# Designing a minibinder against a Psittacicella gerlachiana surface protein

Target surface protein: MVATFAFTTFNGNLSRWDVSKVTNMSYMFFYAQKFNGYIKKWNVANVTNMEGMFKYALSFNVDIGKWDVSNVTNMKHMFAFAQSFNRNLNKWNVSQVTNMQGTFFYACAFNGNVSTWDVSKVTNMSGMFKKVPTLEVI

Starting binder: MTKEEIKARIEEIISKPVTKEEGKELRKLGFELFDKIEQEAKELGIDDMYEFQKKYNEELKVIRAAFFGPKLVLEL

The predicted pose of the binder on its target:
């Protein structure tokens, strides 16, 4: 479901969508400026690619902290410029992620807990917390 | 391609019924145009979203058409 809602003005309820077989959600809500719809209960367990999924999703702040992201390998730019996003992600298993380049680049509101993250397989963290006031120094 | 060339190519494709292959090209062109304006904004020091949207209003409209254009033509 690559870029399915890119540039959408849609802010409806997507809770009935069965995404359980989706493997690629890259750029799904790219520049979806008003989207803050109900996706909290989506089964994302088969997703491997979340690159840019909420890049420029300016209003997005859904509590996705219970998503099973254990198969994700690519989080490049996932929340870049997601300027309202501020949820705890401490329960996310990110141990298979290899790319976190710019994951929170300019995510200026982000102060969620990521202290539990196992980033031992990550090979690119450049710009991960740029302009994130509480995390930039890492 | 320059951002002007990319914009003109998108506008050309959407000016008529869009083929399946042209729909794939539109998505690629949409990403390319966004990359161009994002890079230009970085070079100009524009990191405020209001200023970005104001400066690139024309390009953002074309990019939106590139992502939605193929879906609007499927049933004609």
């Amino acid at each position: 479901m690559v870029a399915t809602f890119a540039f959408t003005t849609f802010n409806g309820n997507l809770s009935r969508w069965d995404v359980s077989k989706v493997t690629n959600m890259s750029y799904m809500f790219f520049y979806a400026q008003k989207f803050n719809g109900y996706i909290k209960k989506w089964n994302v367990a088969n997703v491997t690619n979340m690159e840019g999924m909420f890049k420029y999703a300016l209003s997005f702040n859904v509590d996705i902290g219970k998503w099973d992201v254990s198969n994700v390998t690519n989080m490049k730019h996932m929340f870049a410029f997601a300027q309202s996003f501020n949820r705890n992600l401490n329960k996310w298993n990110v141990s298979q992620v290899t790319n976190m380049q710019g994951t929170f680049f300019y995510a200026c509101a982000f102060n969620g807990n990521v202290s539990t993250w196992d980033v031992s397989k990550v090979t690119n963290m450049s710009g991960m917390f740029k302009k994130v006031p509480t995390l930039e120094v890492i | 391609m320059t951002k002007e060339e990319i914009k003109a190519r998108i506008e050309e494709i959407i000016s008529k019924p869009v083929t399946k292959e042209e729909g794939k090209e539109l998505r690629k062109l949409g990403f390319e145009l966004f990359d161009k304006i994002e890079q230009e904004a970085k070079e100009l020091g524009i990191d405020d979203m209001y200023e970005f949207q104001k400066k690139y209003n024309e390009e953002l409209k074309v990019i939106r058409a590139a992502f939605f254009g193929p879906k609007l033509v499927l049933e004609l």

Every structure and every effect on binding described here comes from computation, not experiment.

## Step 1

Consider the binder substitutions Met49 to Ile, Arg64 to Lys and Lys71 to Phe, which together leave predicted binding about unchanged. All lie in helix 3. The shorter Ile49 still touches target Tyr56 and Leu58 but loses Phe81. Positions 64 and 71 give up hydrogen bonds to the target backbone, while binder Gln53 gains one to target Gln33, perhaps compensating. The starting design remains the parent sequence.

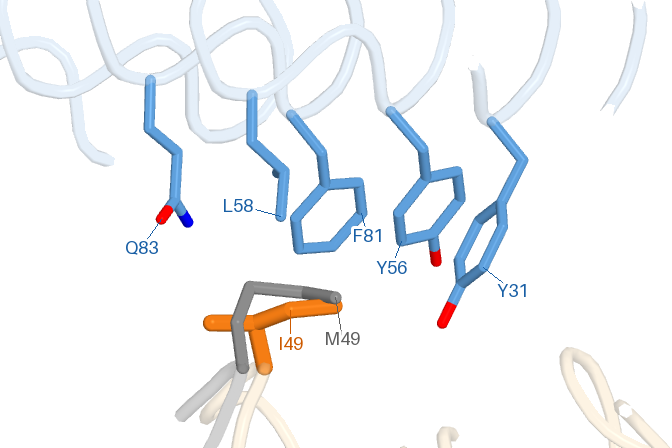
Met49 to Ile near target Tyr56, Leu58 and Phe81, with the old side chain gray, the new one orange and the target blue. Each close-up shows one of several predicted models, with close polar atoms joined by dashes; only those that persist from model to model count as bonds in the text.

## Step 2

The variant with Lys42 to Ala, Met49 to Ile and Lys71 to Phe is predicted to bind better, and becomes the parent sequence. Positions 49, 53 and 71 behave as in step 1. Position 42, in helix 2, makes no lasting contact either way. The advantage over step 1 could come from Ala42 or from keeping Arg64 and its bond to the target Phe7 backbone.

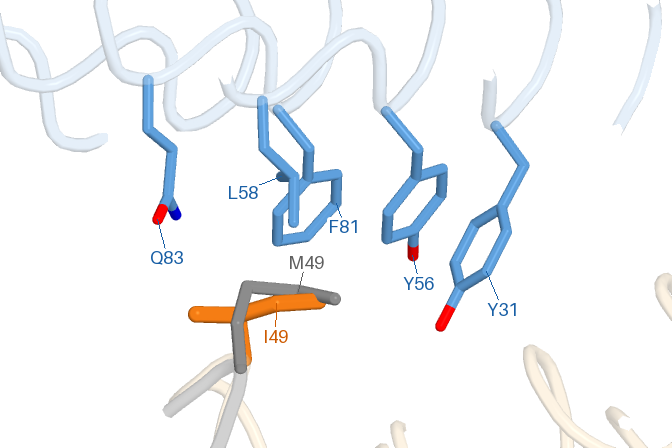
Met49 to Ile beside target Tyr56, Leu58 and Phe81.

## Step 3

Combining Glu38 to Lys, Arg64 to Ser and Glu75 to Ile is expected to give far weaker binding than the parent sequence, with no reliable modelled complex. Glu38, in helix 2, forms a salt bridge with target Lys55 and a hydrogen bond with Tyr56. Reversing its charge plausibly creates repulsion, although Arg64's backbone bond is also at stake.

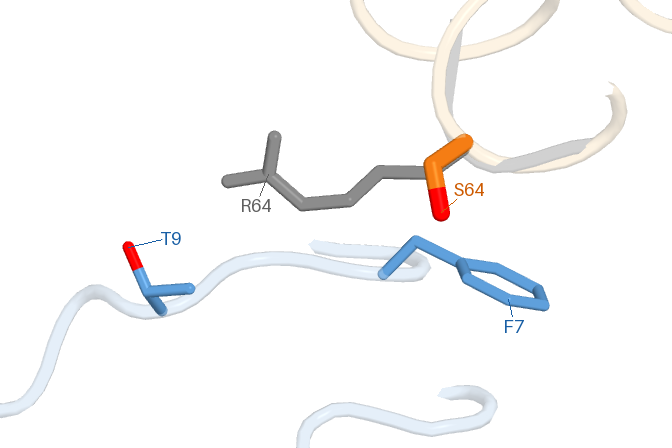
Arg64 to Ser, overlaid on the parent's pose, near target Phe7 and Thr9.

## Step 4

In brief, the prediction for Ile49 to Glu with Phe67 to Met is much worse. The model cannot place this binder with confidence. Glutamate would bring charge against target Tyr56 and Leu58, while methionine replaces a helix 3 ring resting on target Ala6, Phe7 and Phe30. Either could be responsible.

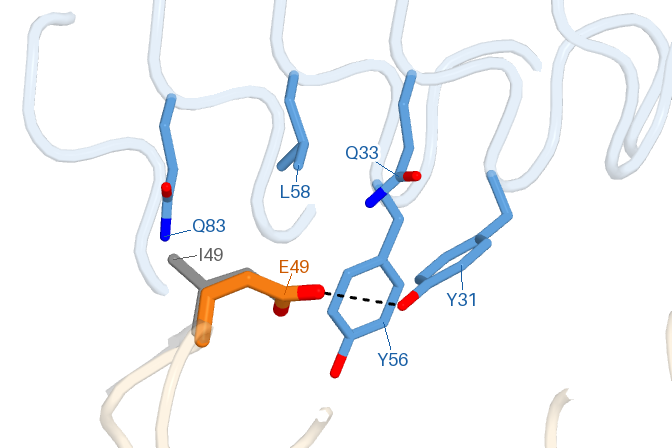
Ile49 to Glu near target Tyr56 and Leu58.

## Step 5

Incorporating Asp47 to Glu, Arg64 to Ser and Phe68 to Met is predicted to leave affinity much the same. In the loop before helix 3, the longer Glu47 keeps the hydrogen bond to target Tyr106 and adds a salt bridge to Lys131. Ser64 loses the backbone bond, and Met68 loses contact with target Ala6, Phe7 and Thr8. Gains and losses may cancel; none of these substitutions is kept.

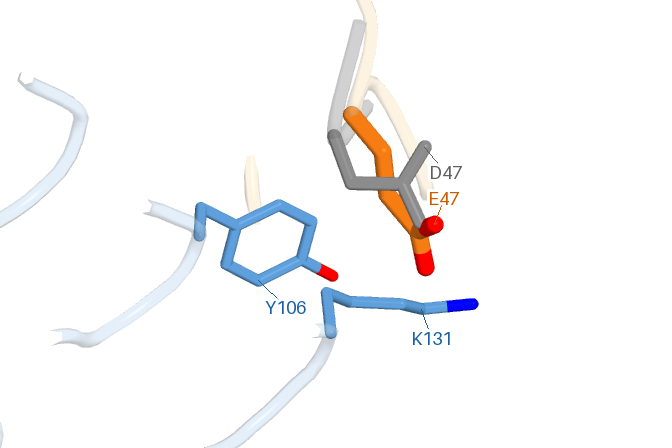
Asp47 to Glu with target Tyr106 and Lys131.

## Step 6

Consider Arg27 to Lys, Phe34 to Met and Asp47 to Arg, which sharply worsen predicted binding and leave the pose uncertain. In helix 2, Arg27 bonds to the target Val2 backbone, and Phe34 nestles among target Phe7, Phe30, Tyr31 and Tyr56. Methionine may fill that aromatic cluster poorly, and Arg47 could repel target Lys131.

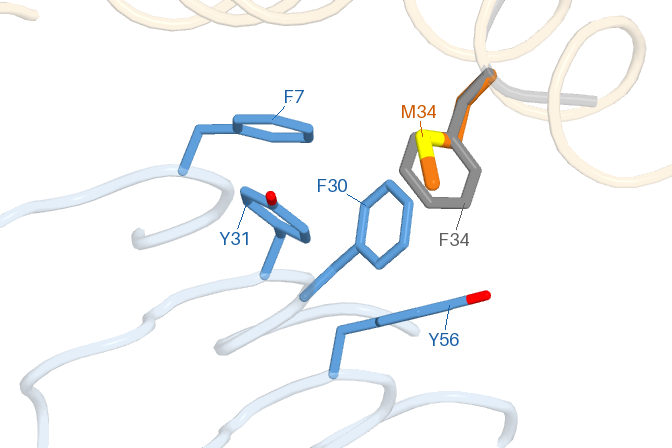
Phe34 to Met, overlaid on the parent's pose, among target Phe7, Phe30, Tyr31 and Tyr56.

## Step 7

The variant with Phe34 to Asn, Glu38 to Ala and Leu60 to Met is predicted to bind far worse. No convincing complex emerges. It removes both the central ring and the acid paired with target Lys55, and alters the helix 3 leucine against target Phe7 and Tyr31, so blame cannot be assigned.

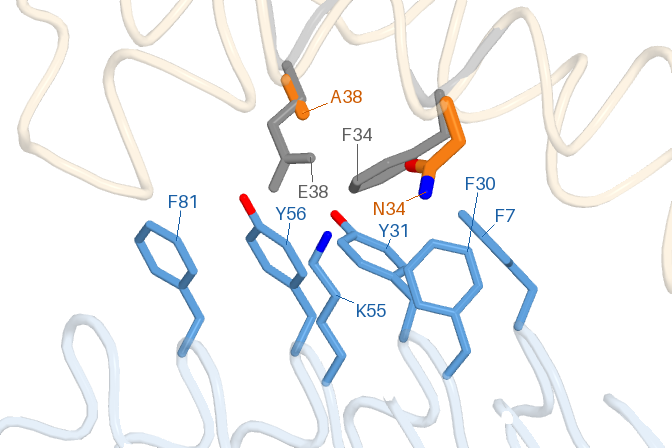
Phe34 to Asn and Glu38 to Ala, overlaid on the parent's pose, near target Tyr31, Lys55 and Tyr56.

## Step 8

With Phe67 to Gln and Phe68 to Tyr, the binder is expected to hold much less avidly than the parent sequence, and its placement is unresolved. Both original rings touch target Ala6 and Phe7. Since step 5 tolerates losing Phe68, polar glutamine at 67 is the stronger suspect.

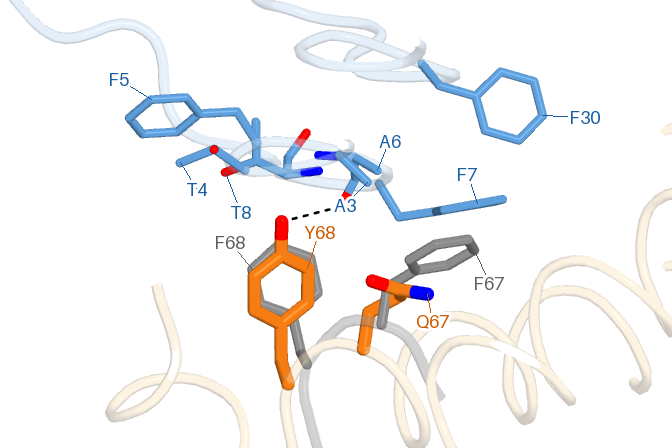
Phe67 to Gln and Phe68 to Tyr near target Ala6, Phe7, Thr8 and Phe30.

## Step 9

The computed verdict on Phe31 to Lys, Asp47 to Glu and Phe67 to Leu is far worse, with no dependable pose. Phe31, in helix 2, covers target Ala3, Tyr27 and Phe30, a largely nonpolar surface ill suited to lysine. Glu47 is accommodated in step 5, which points toward the two lost rings.

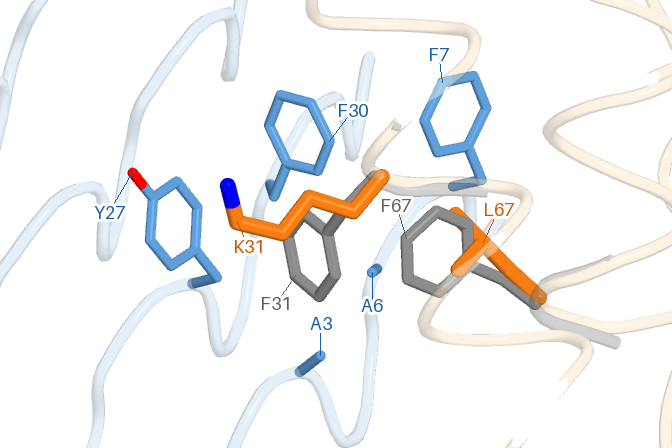
Phe31 to Lys and Phe67 to Leu, overlaid on the parent's pose, near target Phe7, Tyr27 and Phe30.

## Step 10

Incorporating Arg64 to Ser and Phe67 to Met is expected to reduce affinity greatly. The docking becomes unreliable. Ser64 is tolerated in step 5, so Met67 is the likelier cause: a flexible hydrophobic chain apparently cannot replace a flat ring against target Phe7 and Phe30.

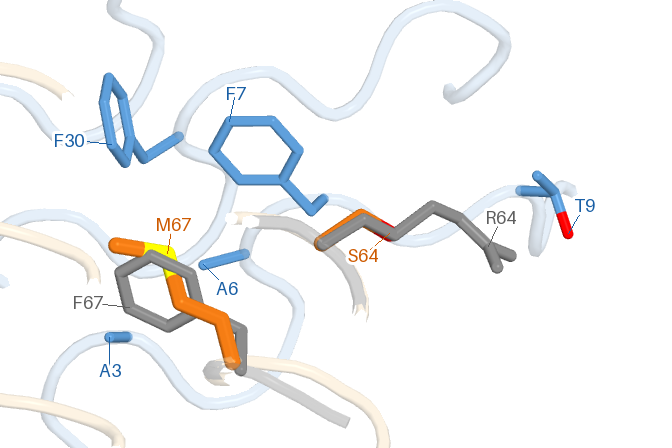
Arg64 to Ser and Phe67 to Met, overlaid on the parent's pose, near target Phe7 and Phe30.

## Step 11

Consider Tyr50 to Glu, Glu58 to Lys and Phe71 to His, which improve predicted binding and are carried forward. None of these helix 3 positions steadily touches the target before or after, and binder Phe31 loses contact with target Ala3. The contacts do not explain the gain.

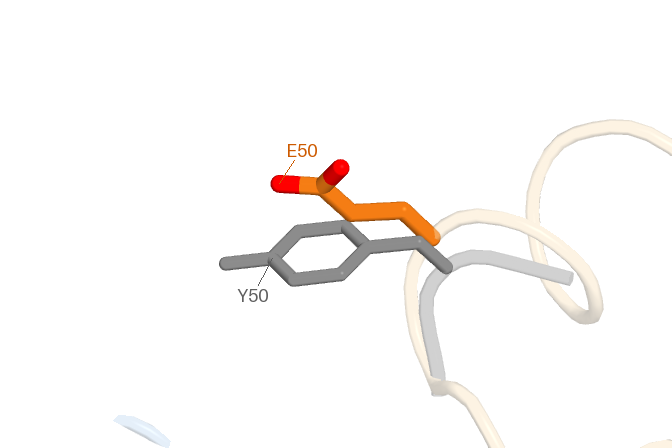
Tyr50 to Glu, with no target residue close enough to draw.

## Step 12

The variant with Val62 to Thr and Pro70 to Ala is predicted to bind better, and becomes the parent sequence. Neither position makes steady target contact. Binder Phe31 regains target Ala3, while binder Phe67 loses that residue and binder Phe68 leaves target Phe7 and Thr8. Alanine suits a helix better than proline, so helix 3 may be steadier, but this is untested alone.

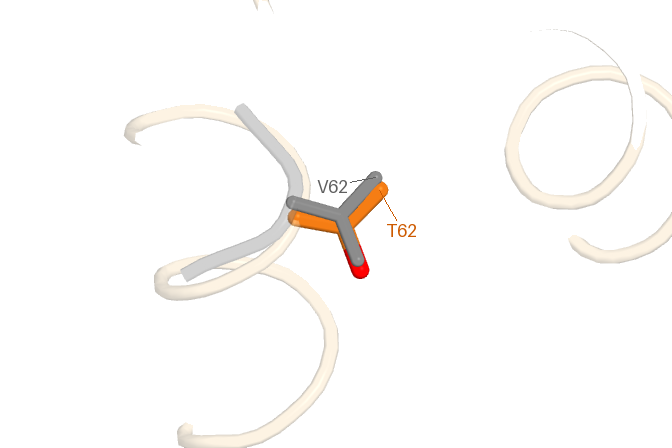
Val62 to Thr, with no target residue close enough to draw.

## Step 13

Phe34 to His, Asp47 to Gln and Phe67 to Ile are expected to weaken binding severely, leaving no trustworthy pose. Histidine is smaller and more polar than phenylalanine, and isoleucine lacks a ring, so packing around target Phe7 and Phe30 may suffer twice. The acid beside target Tyr106 also disappears.

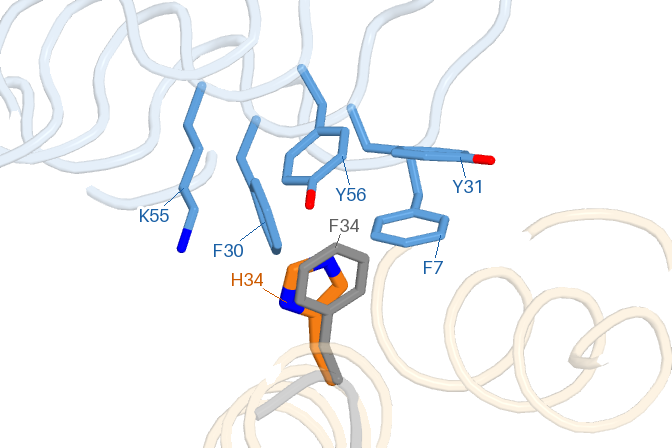
Phe34 to His, overlaid on the parent's pose, among target Phe7, Phe30, Tyr31 and Tyr56.

## Step 14

In short, Phe31 to Leu, Phe34 to Arg and Glu38 to Asp are predicted to be much worse. The model finds no settled arrangement. Arg34 would put charge into the target's aromatic cluster, Leu31 offers less surface, and Asp38 may fall short of target Lys55.

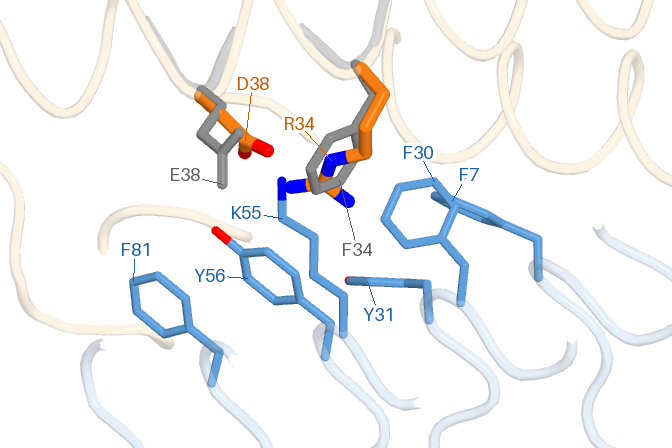
Phe34 to Arg and Glu38 to Asp, overlaid on the parent's pose, near target Phe30, Lys55 and Tyr56.

## Step 15

Incorporating Phe31 to Tyr, Asp47 to Asn and Arg64 to Tyr is expected to cut affinity steeply, with the complex left uncertain. Tyr31 on the binder adds a hydroxyl near target Tyr27 and Phe30, Asn47 removes a charge, and Tyr64 could crowd target Phe7. Their effects cannot be separated.

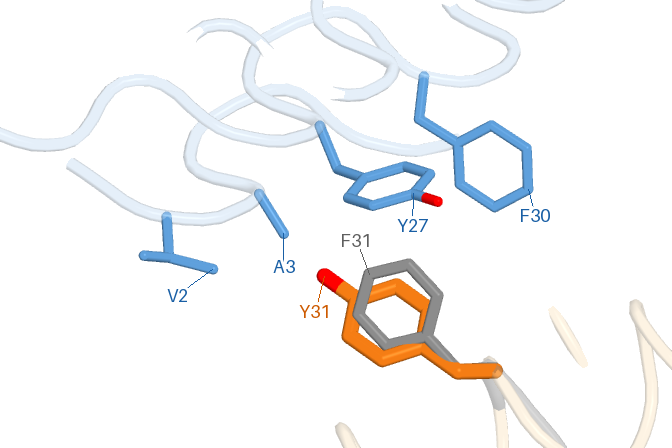
Phe31 to Tyr, overlaid on the parent's pose, near target Ala3, Tyr27 and Phe30.

## Step 16

Consider Arg27 to Met, Phe34 to Tyr and Phe67 to Tyr, which greatly worsen predicted binding and yield no credible pose. Both rings survive, but their new hydroxyls may lack room or partners. Methionine also cannot donate Arg27's hydrogen bond to target Val2.

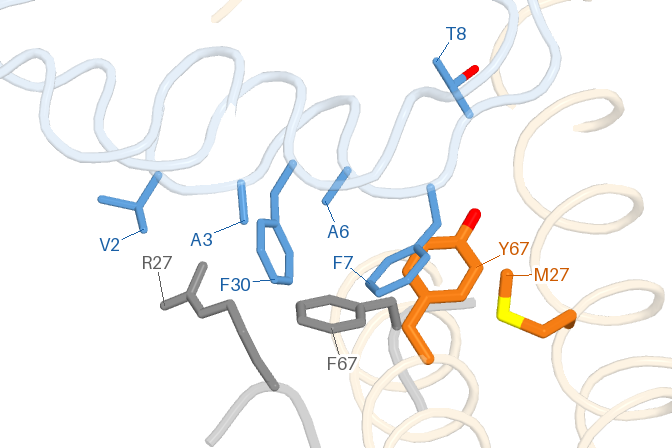
Arg27 to Met and Phe67 to Tyr near target Val2, Ala6, Phe7 and Phe30.

## Step 17

The variant with Phe34 to Val, Ile49 to Val and Phe67 to Arg is predicted to bind far worse, and cannot be docked reliably. The valines offer less bulk against target Tyr56, while arginine brings charge to target Phe7 and Phe30. The parent sequence is still that of step 12.

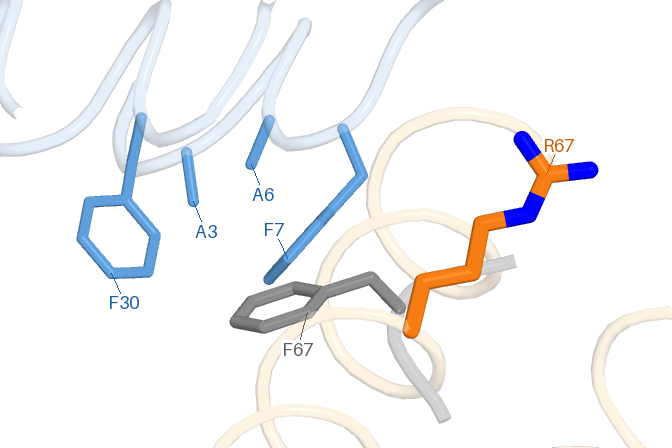
Phe67 to Arg near target Ala6, Phe7 and Phe30.

## Step 18

With Arg64 to Gln and His71 to Phe, the binder is expected to hold more avidly than the parent sequence, and replaces it. By now Arg64 only rests against target Phe7, as Gln64 does too. His71 has come to bond with the target Ala6 backbone; Phe71 trades this for contact with target Thr4, where binder Glu75 also takes over from Leu76. That rearrangement may help, but neither substitution is isolated.

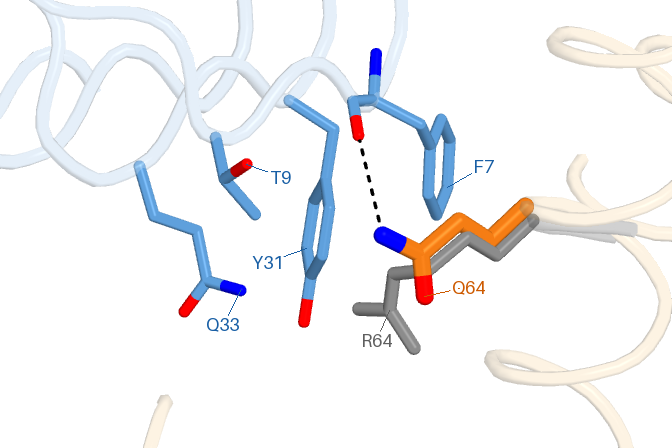
Arg64 to Gln near target Phe7 and Thr9.

## Step 19

In a word, the prediction for Arg27 to Tyr with Glu75 to Thr is worse, so neither is kept. Tyr27 on the binder only grazes target Ala3 and loses arginine's bond to the Val2 backbone. Binder positions 71 and 75 both release target Thr4, suggesting a looser modelled grip on this end of the target.

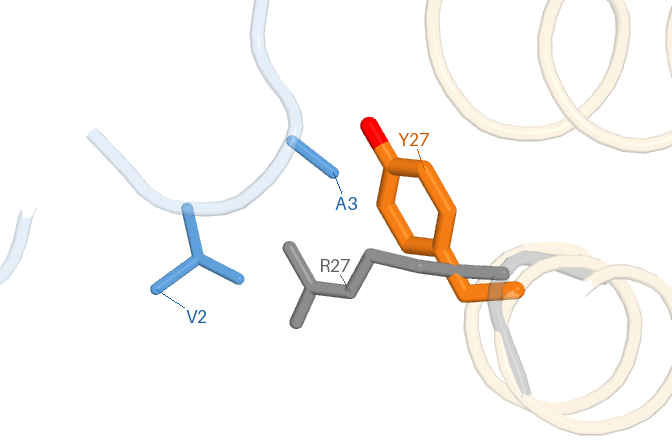
Arg27 to Tyr beside target Val2 and Ala3.

## What the predictions favor

The best design comes from step 18, with a confidently modelled interface and far better predicted binding than the start.

Final binder: MTKEEIKARIEEIISKPVTKEEGKELRKLGFELFDKIEQEAAELGIDDIEEFQKKYNKELKTIQAAFFGAFLVLEL

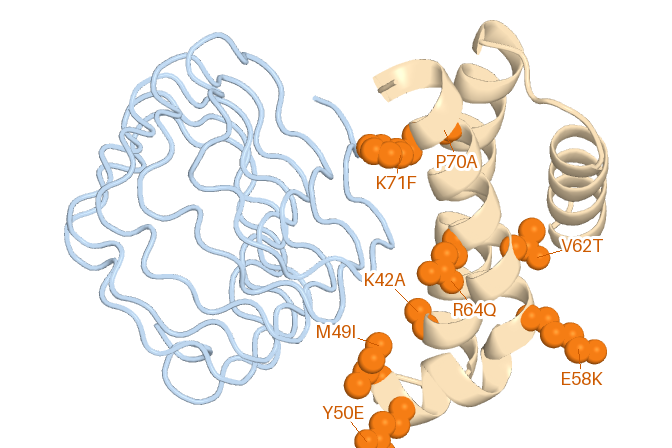
The final complex, with the target pale blue, the binder pale orange and side chains that differ from the start as orange spheres.

The predictions favor phenylalanine at binder positions 31, 34 and 67, against the target patch formed by Phe7, Tyr27, Phe30, Tyr31 and Tyr56. Every variant replacing one of them fares far worse, although always alongside other substitutions. Binder Ile49, Leu60 and Ile63 extend this nonpolar surface.

Around it, the favored binder has Arg27 for the target Val2 backbone, Glu38 for target Lys55 and Tyr56, an acid at 47 for target Tyr106, and Gln53 for target Tyr31 and Gln33. Binder positions 64, 68 and 71 are more forgiving, and the predicted gains come with changes at the margins or away from the target. The predictions argue against shrinking the three central rings, making them polar, or reversing the charges at 38 and 47.